# Designing a minibinder against an Acidithiobacillus nucleotidyltransferase family protein

An aspartate sits on a strand at the heart of this site, its negative charge close to an oily isoleucine and a leucine-bearing helix. The target is a nucleotidyltransferase family protein from Acidithiobacillus, and the binder is a helical protein of 85 residues.

Target: MQDQATVVRPSKILQKHREEVLRIIAAHHATNPRVFGSVARGEDTEDSDIDILVDRQPGLTLLEQANMTEALQDLLKVHVDIITSGAPSQRFLSKALQDASPI

Starting binder: SMTLKEIEEELQALWDEAVFAVANATKEELQAKARETMFKLAQLMAILERKMKETEDPKDKETIRKLYIIADSLYRFADFFSGNN

A model of the two together, with the target as the first chain:
């Protein structure tokens, strides 16, 4: 007997794949991954995006950021937005995005 | 007229400016900067869409697609600060 597939919220998909998500992010020279937006607030629906904030390490180019975005979208099958910080503004970004929480 | 390298450089500059503004600007300055950035990104995204239709080189198509991903991400980030509520 096969289990029935169900469409689940992006927040549940992210939690289910947490270890692989963290592995992909680290492989693309990014650190301190956090979710923000509706996923972080627990308000996501089946159509919601996953919004991720990361710290940029030296050498992370915009094209590599795009590669990371694609890898995460391929894994999770939902739209993913990646926001990177290249400056000490990381604390300010966390304050401005008060709902951000560690993956 | 803009090359893909010039587009990438402009995107990097807009990204750096947005992060700086989030850290340093007043609320009103941030909203104005966000709207200006969104306008510029809409223009860059339109250029990238046209280039995708005109370009046959698979490597260039791949670069265009990646730059579009970046532009869209920054557009969505700027929209968060653009003064909606």
């Amino acid at each position: 007997m096969q289990d029935q597939a169900t469409v689940v919220r992006p927040s549940k998909i992210l939690q289910k794949h947490r270890e692989e998500v963290l592995r992909i992010i680290a492989a693309h020279h990014a650190t301190n991954p956090r979710v923000f937006g509706s996923v972080a607030r627990g308000e996501d629906t089946e159509d919601s995006d996953i919004d991720i904030l990361v710290d940029r390490q030296p050498g992370l180019t915009l094209l590599e950021q795009a590669n990371m975005t694609e890898a995460l979208q391929d894994l999770l099958k939902v739209h993913v937005d990646i926001i990177t910080s290249g400056a000490p503004s990381q604390r300010f970004l966390s304050k401005a995005l008060q709902d951000a929480s560690p993956i | 007229s803009m090359t893909l390298k010039e587009i990438e450089e402009e995107l990097q500059a807009l990204w750096d400016e947005a992060v700086f503004a989030v850290a340093n600007a007043t609320k009103e300055e941030l909203q104005a900067k966000a709207r200006e950035t969104m306008f510029k990104l809409a223009q860059l995204m339109a250029i990238l869409e046209r280039k995708m239709k005109e370009t046959e080189d698979p490597k260039d198509k791949e670069t265009i697609r990646k730059l579009y991903i970046i532009a869209d991400s920054l557009y969505r980030f700027a929209d968060f600060f653009s003064g909606n509520n």

That aspartate is target D81, and the binder approaches the surface around it with its first and third helices. Every mutation is made in the binder, on the running best, which begins as the starting design. All structures and binding effects here are computed rather than measured, and may be mistaken.

## 1. Position 77

Binder F77, in helix 3, rests against target I83. Does F to W at position 77 make a better predicted binder?

No, a far worse one. The variant cannot be placed reliably on the target, perhaps because the larger ring does not fit.

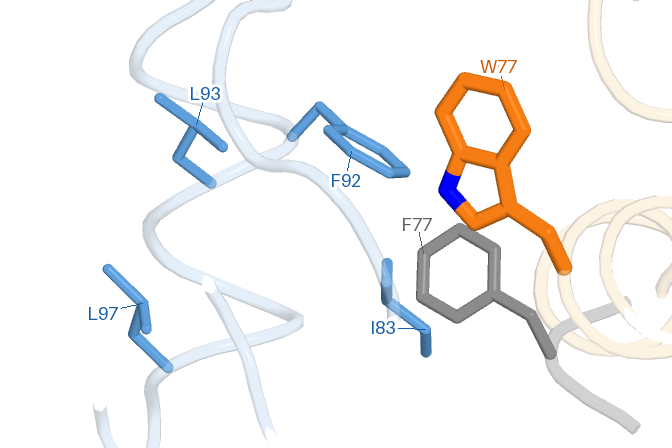
F to W at position 77 near target I83 and L97, with the old side chain gray, the new one orange and target residues blue. Only one of the repeated predictions is pictured each time, with dashes for its possible hydrogen bonds; the text goes by what most predictions agree on, which may be fewer bonds.

## 2. Positions 11, 69 and 77

Binder L11, in helix 1, grazes target L62, I69 in helix 3 lies against target A66, T69 and E70, and F77 meets target I83. Do L to M at position 11, I to L at 69 and F to Y at 77 leave predicted binding better or worse?

Much worse. No trustworthy complex emerges, and the mutations cannot be judged separately.

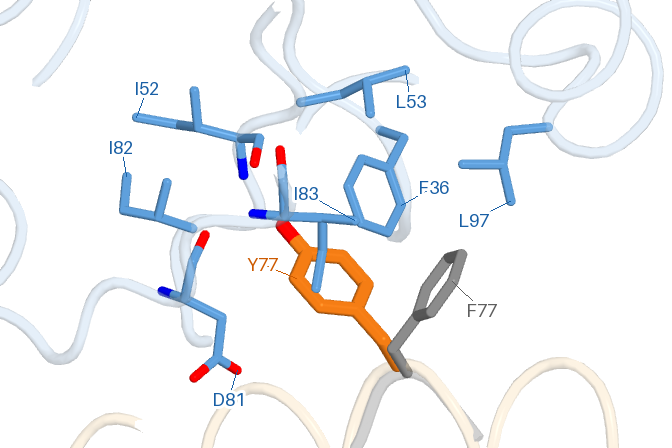
F to Y at position 77, overlaid on the earlier pose near target F36 and I83.

## 3. Positions 65, 73 and 76

In helix 3, binder R65 pairs with target E70, S73 brushes target D81 to I83, and R76 pairs with target D49 and D81. With R to Q at position 65, S to F at 73 and R to K at 76, is predicted binding worse?

Yes, far worse. The placement becomes uncertain. A lost charge or crowding against the target strand could be responsible.

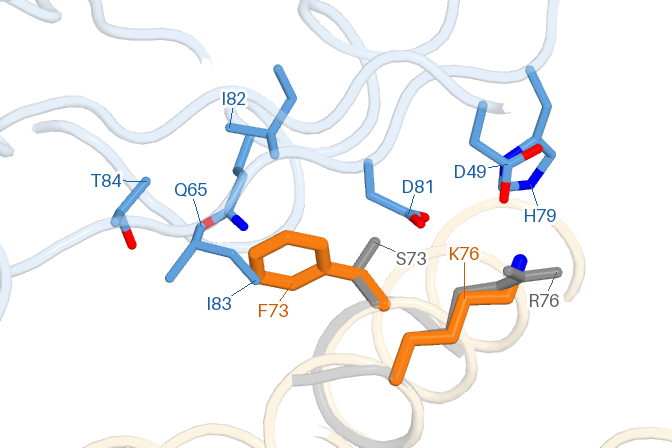
S to F at position 73 and R to K at 76, overlaid on the earlier pose near target D49 and D81.

## 4. Positions 12, 66 and 81

Binder Q12 touches target L62, K66 touches target L63 and A66 and hydrogen-bonds to N67, and F81 meets target A96 and L97. Do Q to A at position 12, K to R at 66 and F to L at 81 favour predicted binding or disfavour it?

They disfavour it. The pose is unreliable, possibly because smaller side chains cover less of the target's leucines.

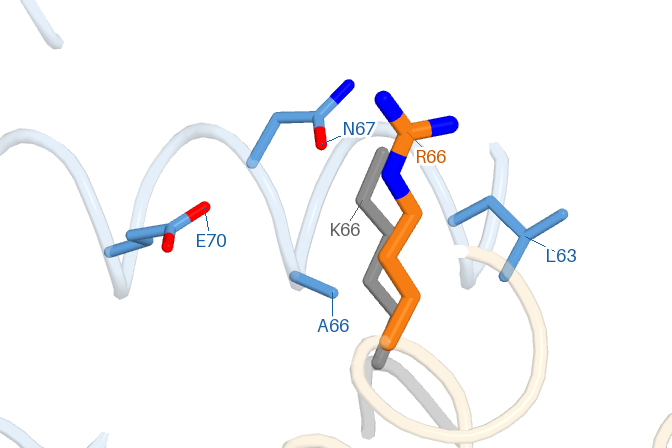
K to R at position 66 beside target L63, A66 and N67.

## 5. Positions 8, 65 and 66

Binder E8, in helix 1, skims target L62 and L63, while R65 pairs with target E70 and K66 bonds to target N67. Do E to M at position 8, R to K at 65 and K to R at 66 improve predicted binding?

No, it falls sharply, with no dependable pose. The swaps at 65 and 66 preserve charge, so side-chain shape may matter, though position 8 could equally be responsible.

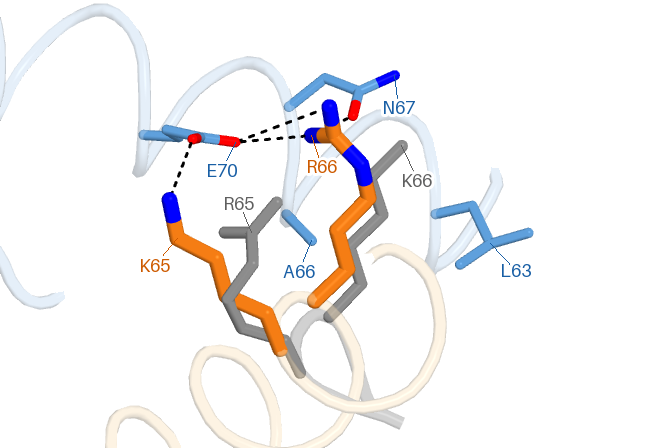
R to K at position 65 and K to R at 66 near target N67 and E70.

## 6. Position 80

Binder F80, late in helix 3, leans on target L97. Does F to Y at position 80 leave predicted binding better or worse?

Neither; it looks about equal. Y80 holds no lasting target contact, suggesting that the old ring contributes little.

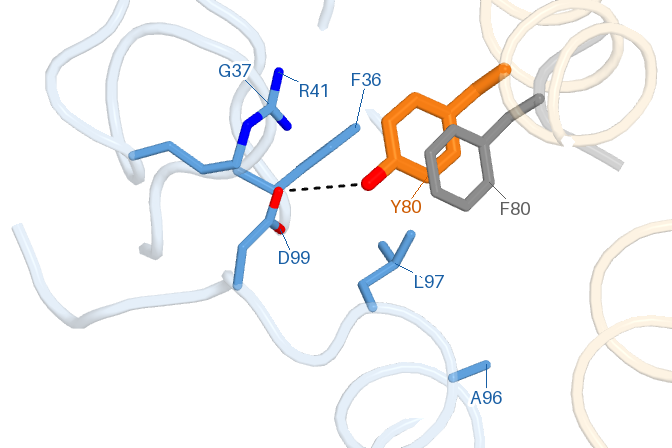
F to Y at position 80 near target F36 and L97.

## 7. Positions 8, 70 and 80

Binder E8 skims target L62 and L63, I70 in helix 3 meets target L62, Q65 and A66, and F80 touches target L97. With E to Q at position 8, I to V at 70 and F to M at 80, is predicted binding worse?

No, it is far better, and this variant becomes the running best. Q8 stays peripheral, V70 keeps target L62 and A66, and M80 reaches target F36. Binder L11 now rests on target L62, S73 hydrogen-bonds to target D81, and F77 gains target L97. A smaller valine and a flexible methionine may let the helix seat better, but the credit belongs to the group.

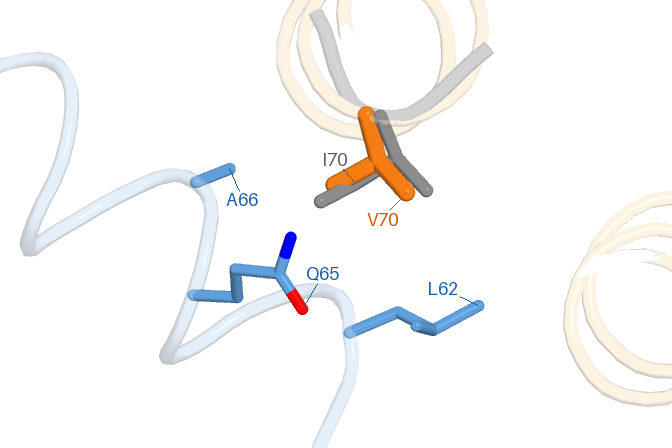
I to V at position 70 beside target L62, Q65 and A66.

## 8. Positions 67, 69 and 77

In helix 3, binder L67 touches target L63, I69 lies along the target helix, and F77 meets target F36, I83 and L97. Do L to F at position 67, I to F at 69 and F to Y at 77 favour predicted binding or disfavour it?

They strongly disfavour it, leaving no credible placement. All three add bulk, which may overfill the interface.

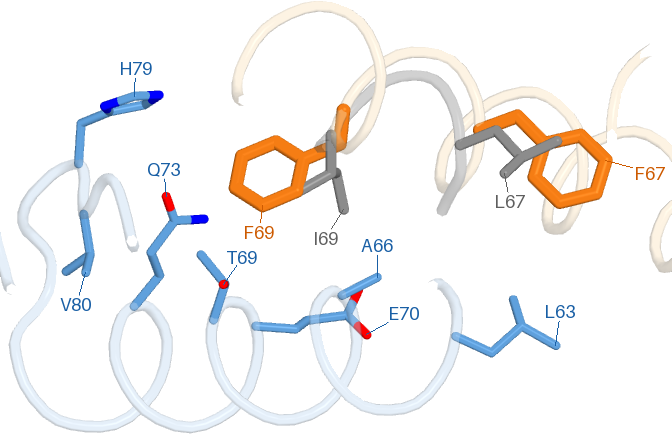
L to F at position 67 and I to F at 69 near target L63, A66 and T69.

## 9. Position 74

Binder L74, in helix 3, has no consistent target contact. Does L to V at position 74 make a better predicted binder?

No, a much worse one. V74 also stays clear of the target. Binder W15 gains packing against target T84, but binder L11, V19 and S73 lose their contacts with target L62, S85 and D81, respectively. Valine is shorter and less suited to helices, so it may disturb the binder's own structure.

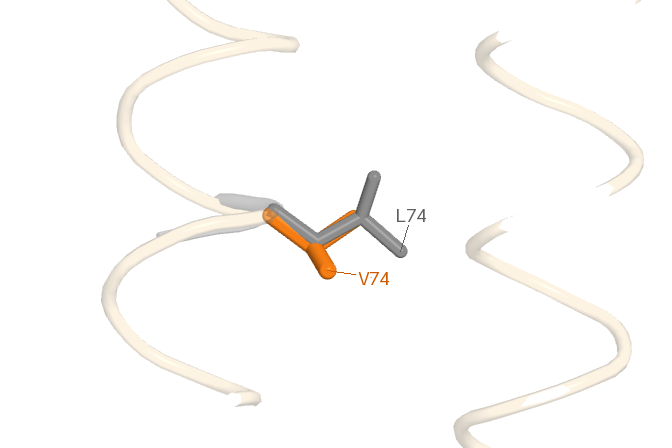
L to V at position 74, with no target residue near enough to draw.

## 10. Position 81

Binder F81, near the end of helix 3, rests on target A96. Does F to N at position 81 leave predicted binding better or worse?

Worse. N81 only grazes that alanine, and a small polar amide probably covers its methyl group poorly.

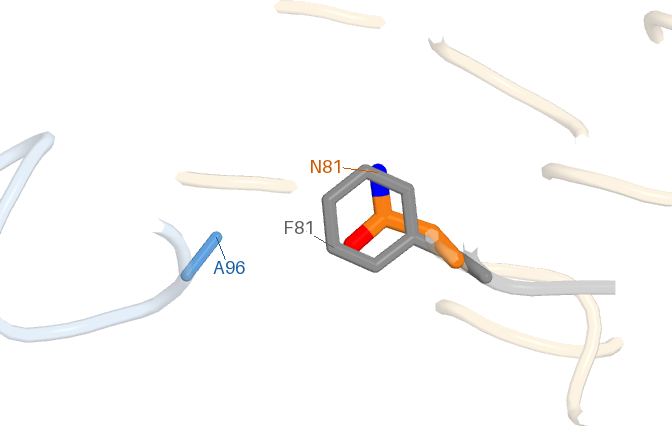
F to N at position 81 beside target A96.

## 11. Position 76

Binder R76 forms a salt bridge with target D49, in a loop. With R to Y at position 76, is predicted binding worse?

Yes, far worse. Y76 merely brushes target D81, and binder V19 loses target S85. The salt bridge goes too, but that need not be the cause: a rigid ring may sit badly beside these acids.

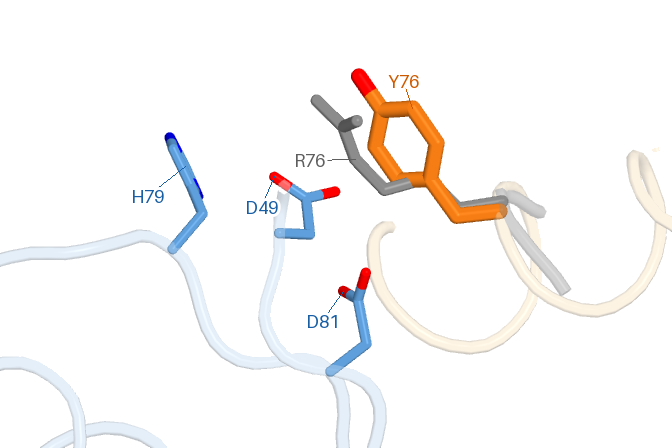
R to Y at position 76 near target D49, H79 and D81.

## 12. Position 69

Binder I69 lies against target A66, T69 and E70. Does I to R at position 69 favour predicted binding or disfavour it?

It disfavours it. R69 hydrogen-bonds to target Q73, H79 and the V80 backbone, while binder R76 gains a salt bridge to target D81. These polar links apparently cannot repay the loss of isoleucine's close fit against the helix.

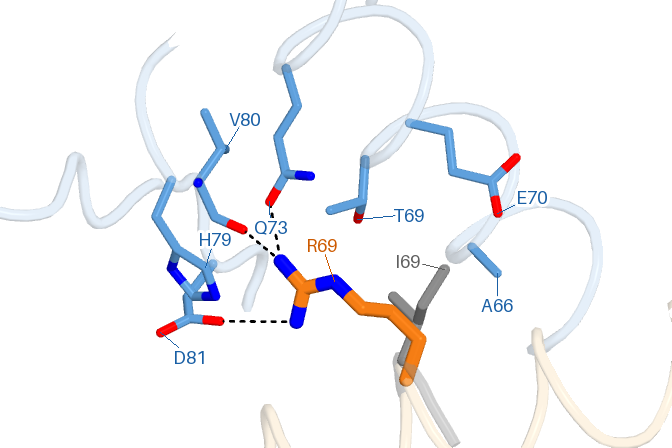
I to R at position 69 near target T69, Q73, H79 and V80.

## 13. Positions 73, 77 and 81

Binder S73 bonds to target D81, F77 meets target F36, I83 and L97, and F81 touches target A96. Do S to R at position 73, F to G at 77 and F to Y at 81 improve predicted binding?

No, it drops steeply, and the pose is unresolved. Glycine removes a central ring and arginine may crowd the strand, though neither is tested alone.

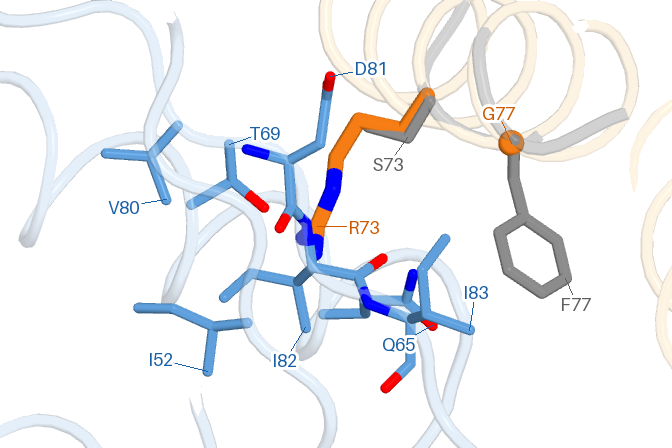
S to R at position 73 and F to G at 77, overlaid on the earlier pose near target D81 and I83.

## 14. Positions 23, 69 and 76

Binder A23, in helix 1, skims target F92 and K95, I69 meets the target helix, and R76 pairs with target D49. Do A to P at position 23, I to A at 69 and R to K at 76 leave predicted binding better or worse?

Worse. K76 pairs with target D49 and D81, and binder L30 and F77 gain target F92 and L93, respectively, but P23 and A69 hold no stable contact. Lost packing or a proline-distorted helix may outweigh the gains.

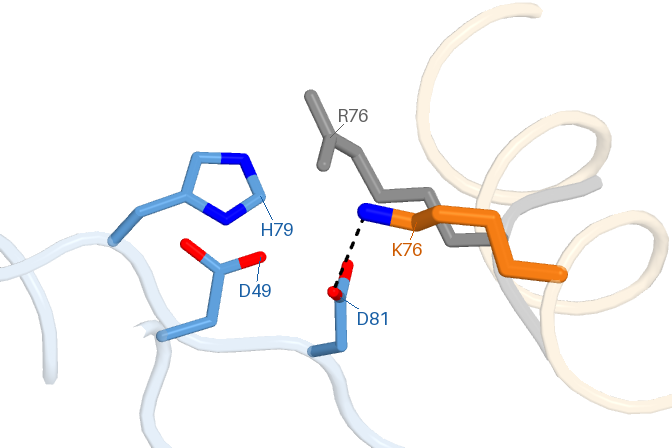
R to K at position 76 near target D49 and D81.

## 15. Positions 67, 69 and 77

Binder L67 touches target L63, I69 the same target helix, and F77 the patch around target I83. With L to K at position 67, I to L at 69 and F to L at 77, is predicted binding worse?

Yes, much worse, with no convincing complex. Adding charge beside a leucine and reshaping the other hydrophobic contacts are all plausible causes.

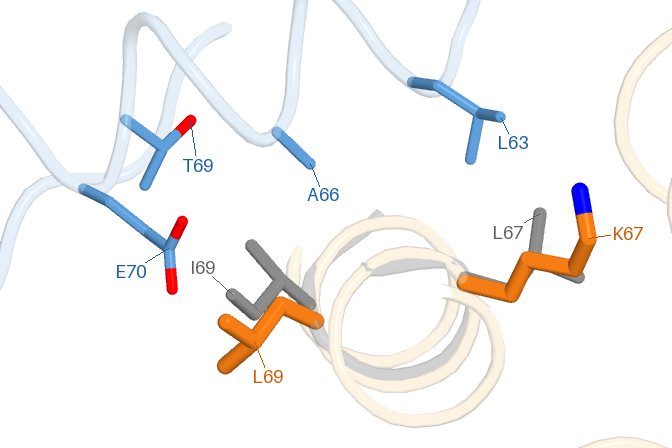
L to K at position 67 and I to L at 69, overlaid on the earlier pose near target L63 and A66.

## 16. Position 15

Binder W15, in helix 1, lies against target Q65 and I83 and hydrogen-bonds to T84. Does W to E at position 15 favour predicted binding or disfavour it?

It favours it, giving a new running best. E15 forms a salt bridge with target R56 and hydrogen-bonds to target Q65 and to both the side chain and backbone of T84. Binder V22, L67 and V70 gain target L97, L62 and Q65, respectively, while F77 loses target L97. A carboxylate seems to suit this cluster of hydrogen-bond donors better than a large ring.

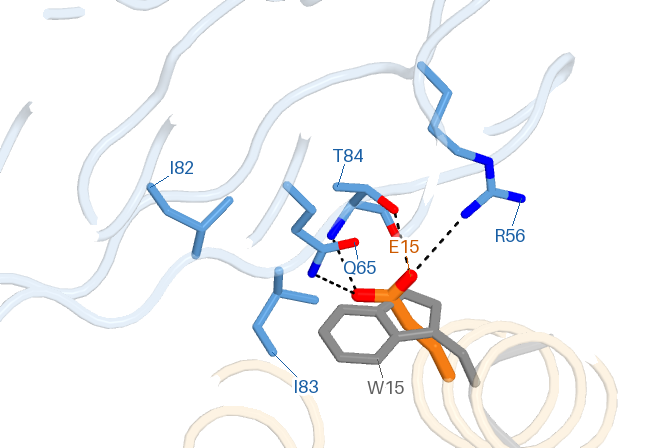
W to E at position 15 among target R56, Q65 and T84.

## 17. Position 12

Binder Q12, in helix 1, touches target L62. Does Q to Y at position 12 make a better predicted binder?

No, a worse one. Y12 keeps that contact and adds a hydrogen bond to the leucine's backbone, so the contacts do not explain the decline.

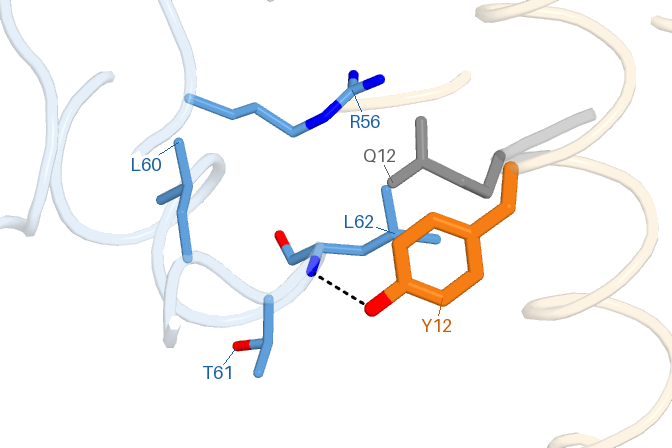
Q to Y at position 12 near target T61 and L62.

## 18. Positions 20, 30 and 76

Binder F20 in helix 1 grazes target F92, L30 in helix 2 grazes target A96, and R76 pairs with target D49 and D81 and touches H79. Do F to H at position 20, L to M at 30 and R to A at 76 leave predicted binding better or worse?

Neither; it looks comparable, so the running best stands. H20 and M30 make no persistent contact, and A76 only brushes target D81. The salt bridges appear dispensable here, unless the other mutations compensate.

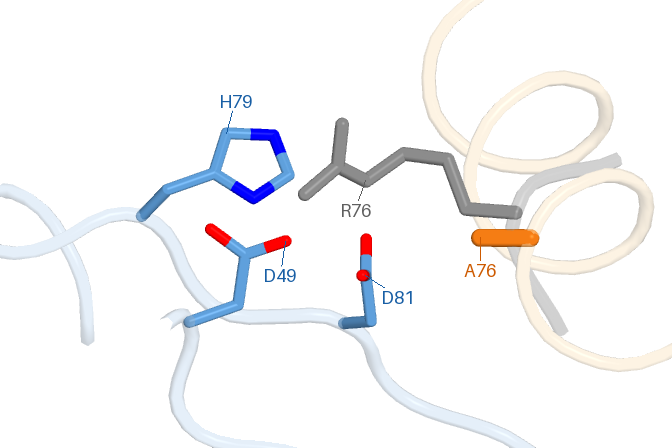
R to A at position 76 near target D49, H79 and D81.

## The final design

Variant 16 is the overall best, carrying E to Q at position 8, W to E at 15, I to V at 70 and F to M at 80. Its interface is modelled with confidence, and its predicted binding is far better than the start's.

Final binder: SMTLKEIQEELQALEDEAVFAVANATKEELQAKARETMFKLAQLMAILERKMKETEDPKDKETIRKLYIVADSLYRFADMFSGNN

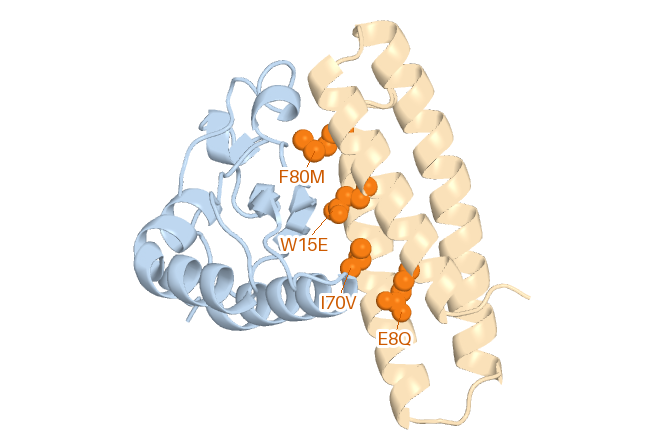
The final complex, with the target pale blue, the binder pale orange and the mutated side chains as orange spheres.

## What this target wants

The predictions favour well-fitted hydrophobic side chains along binder helix 3: L67 and V70 against target L62 and its helix, I69 against target A66 and T69, F77 against target F36 and I83, and F81 by target A96 and L97. V70 and the flexible M80 are supported only together with Q8. Leucine is preferred at 74, probably for structural reasons.

Among polar contacts, the predictions favour glutamate at binder position 15, facing target R56, Q65 and T84. Binder D16 also pairs with target R56, R65 with target E70, and K66 and S73 bond to target N67 and D81, respectively, though none is tested alone.

The predictions argue against tryptophan at 77, where every other replacement also belongs to a losing variant, and against tyrosine at 12 or 76, arginine at 69 and asparagine at 81. Position 76 appears to tolerate alanine, so fit may matter more there than charge. Extra hydrogen bonds alone do not guarantee better predicted binding.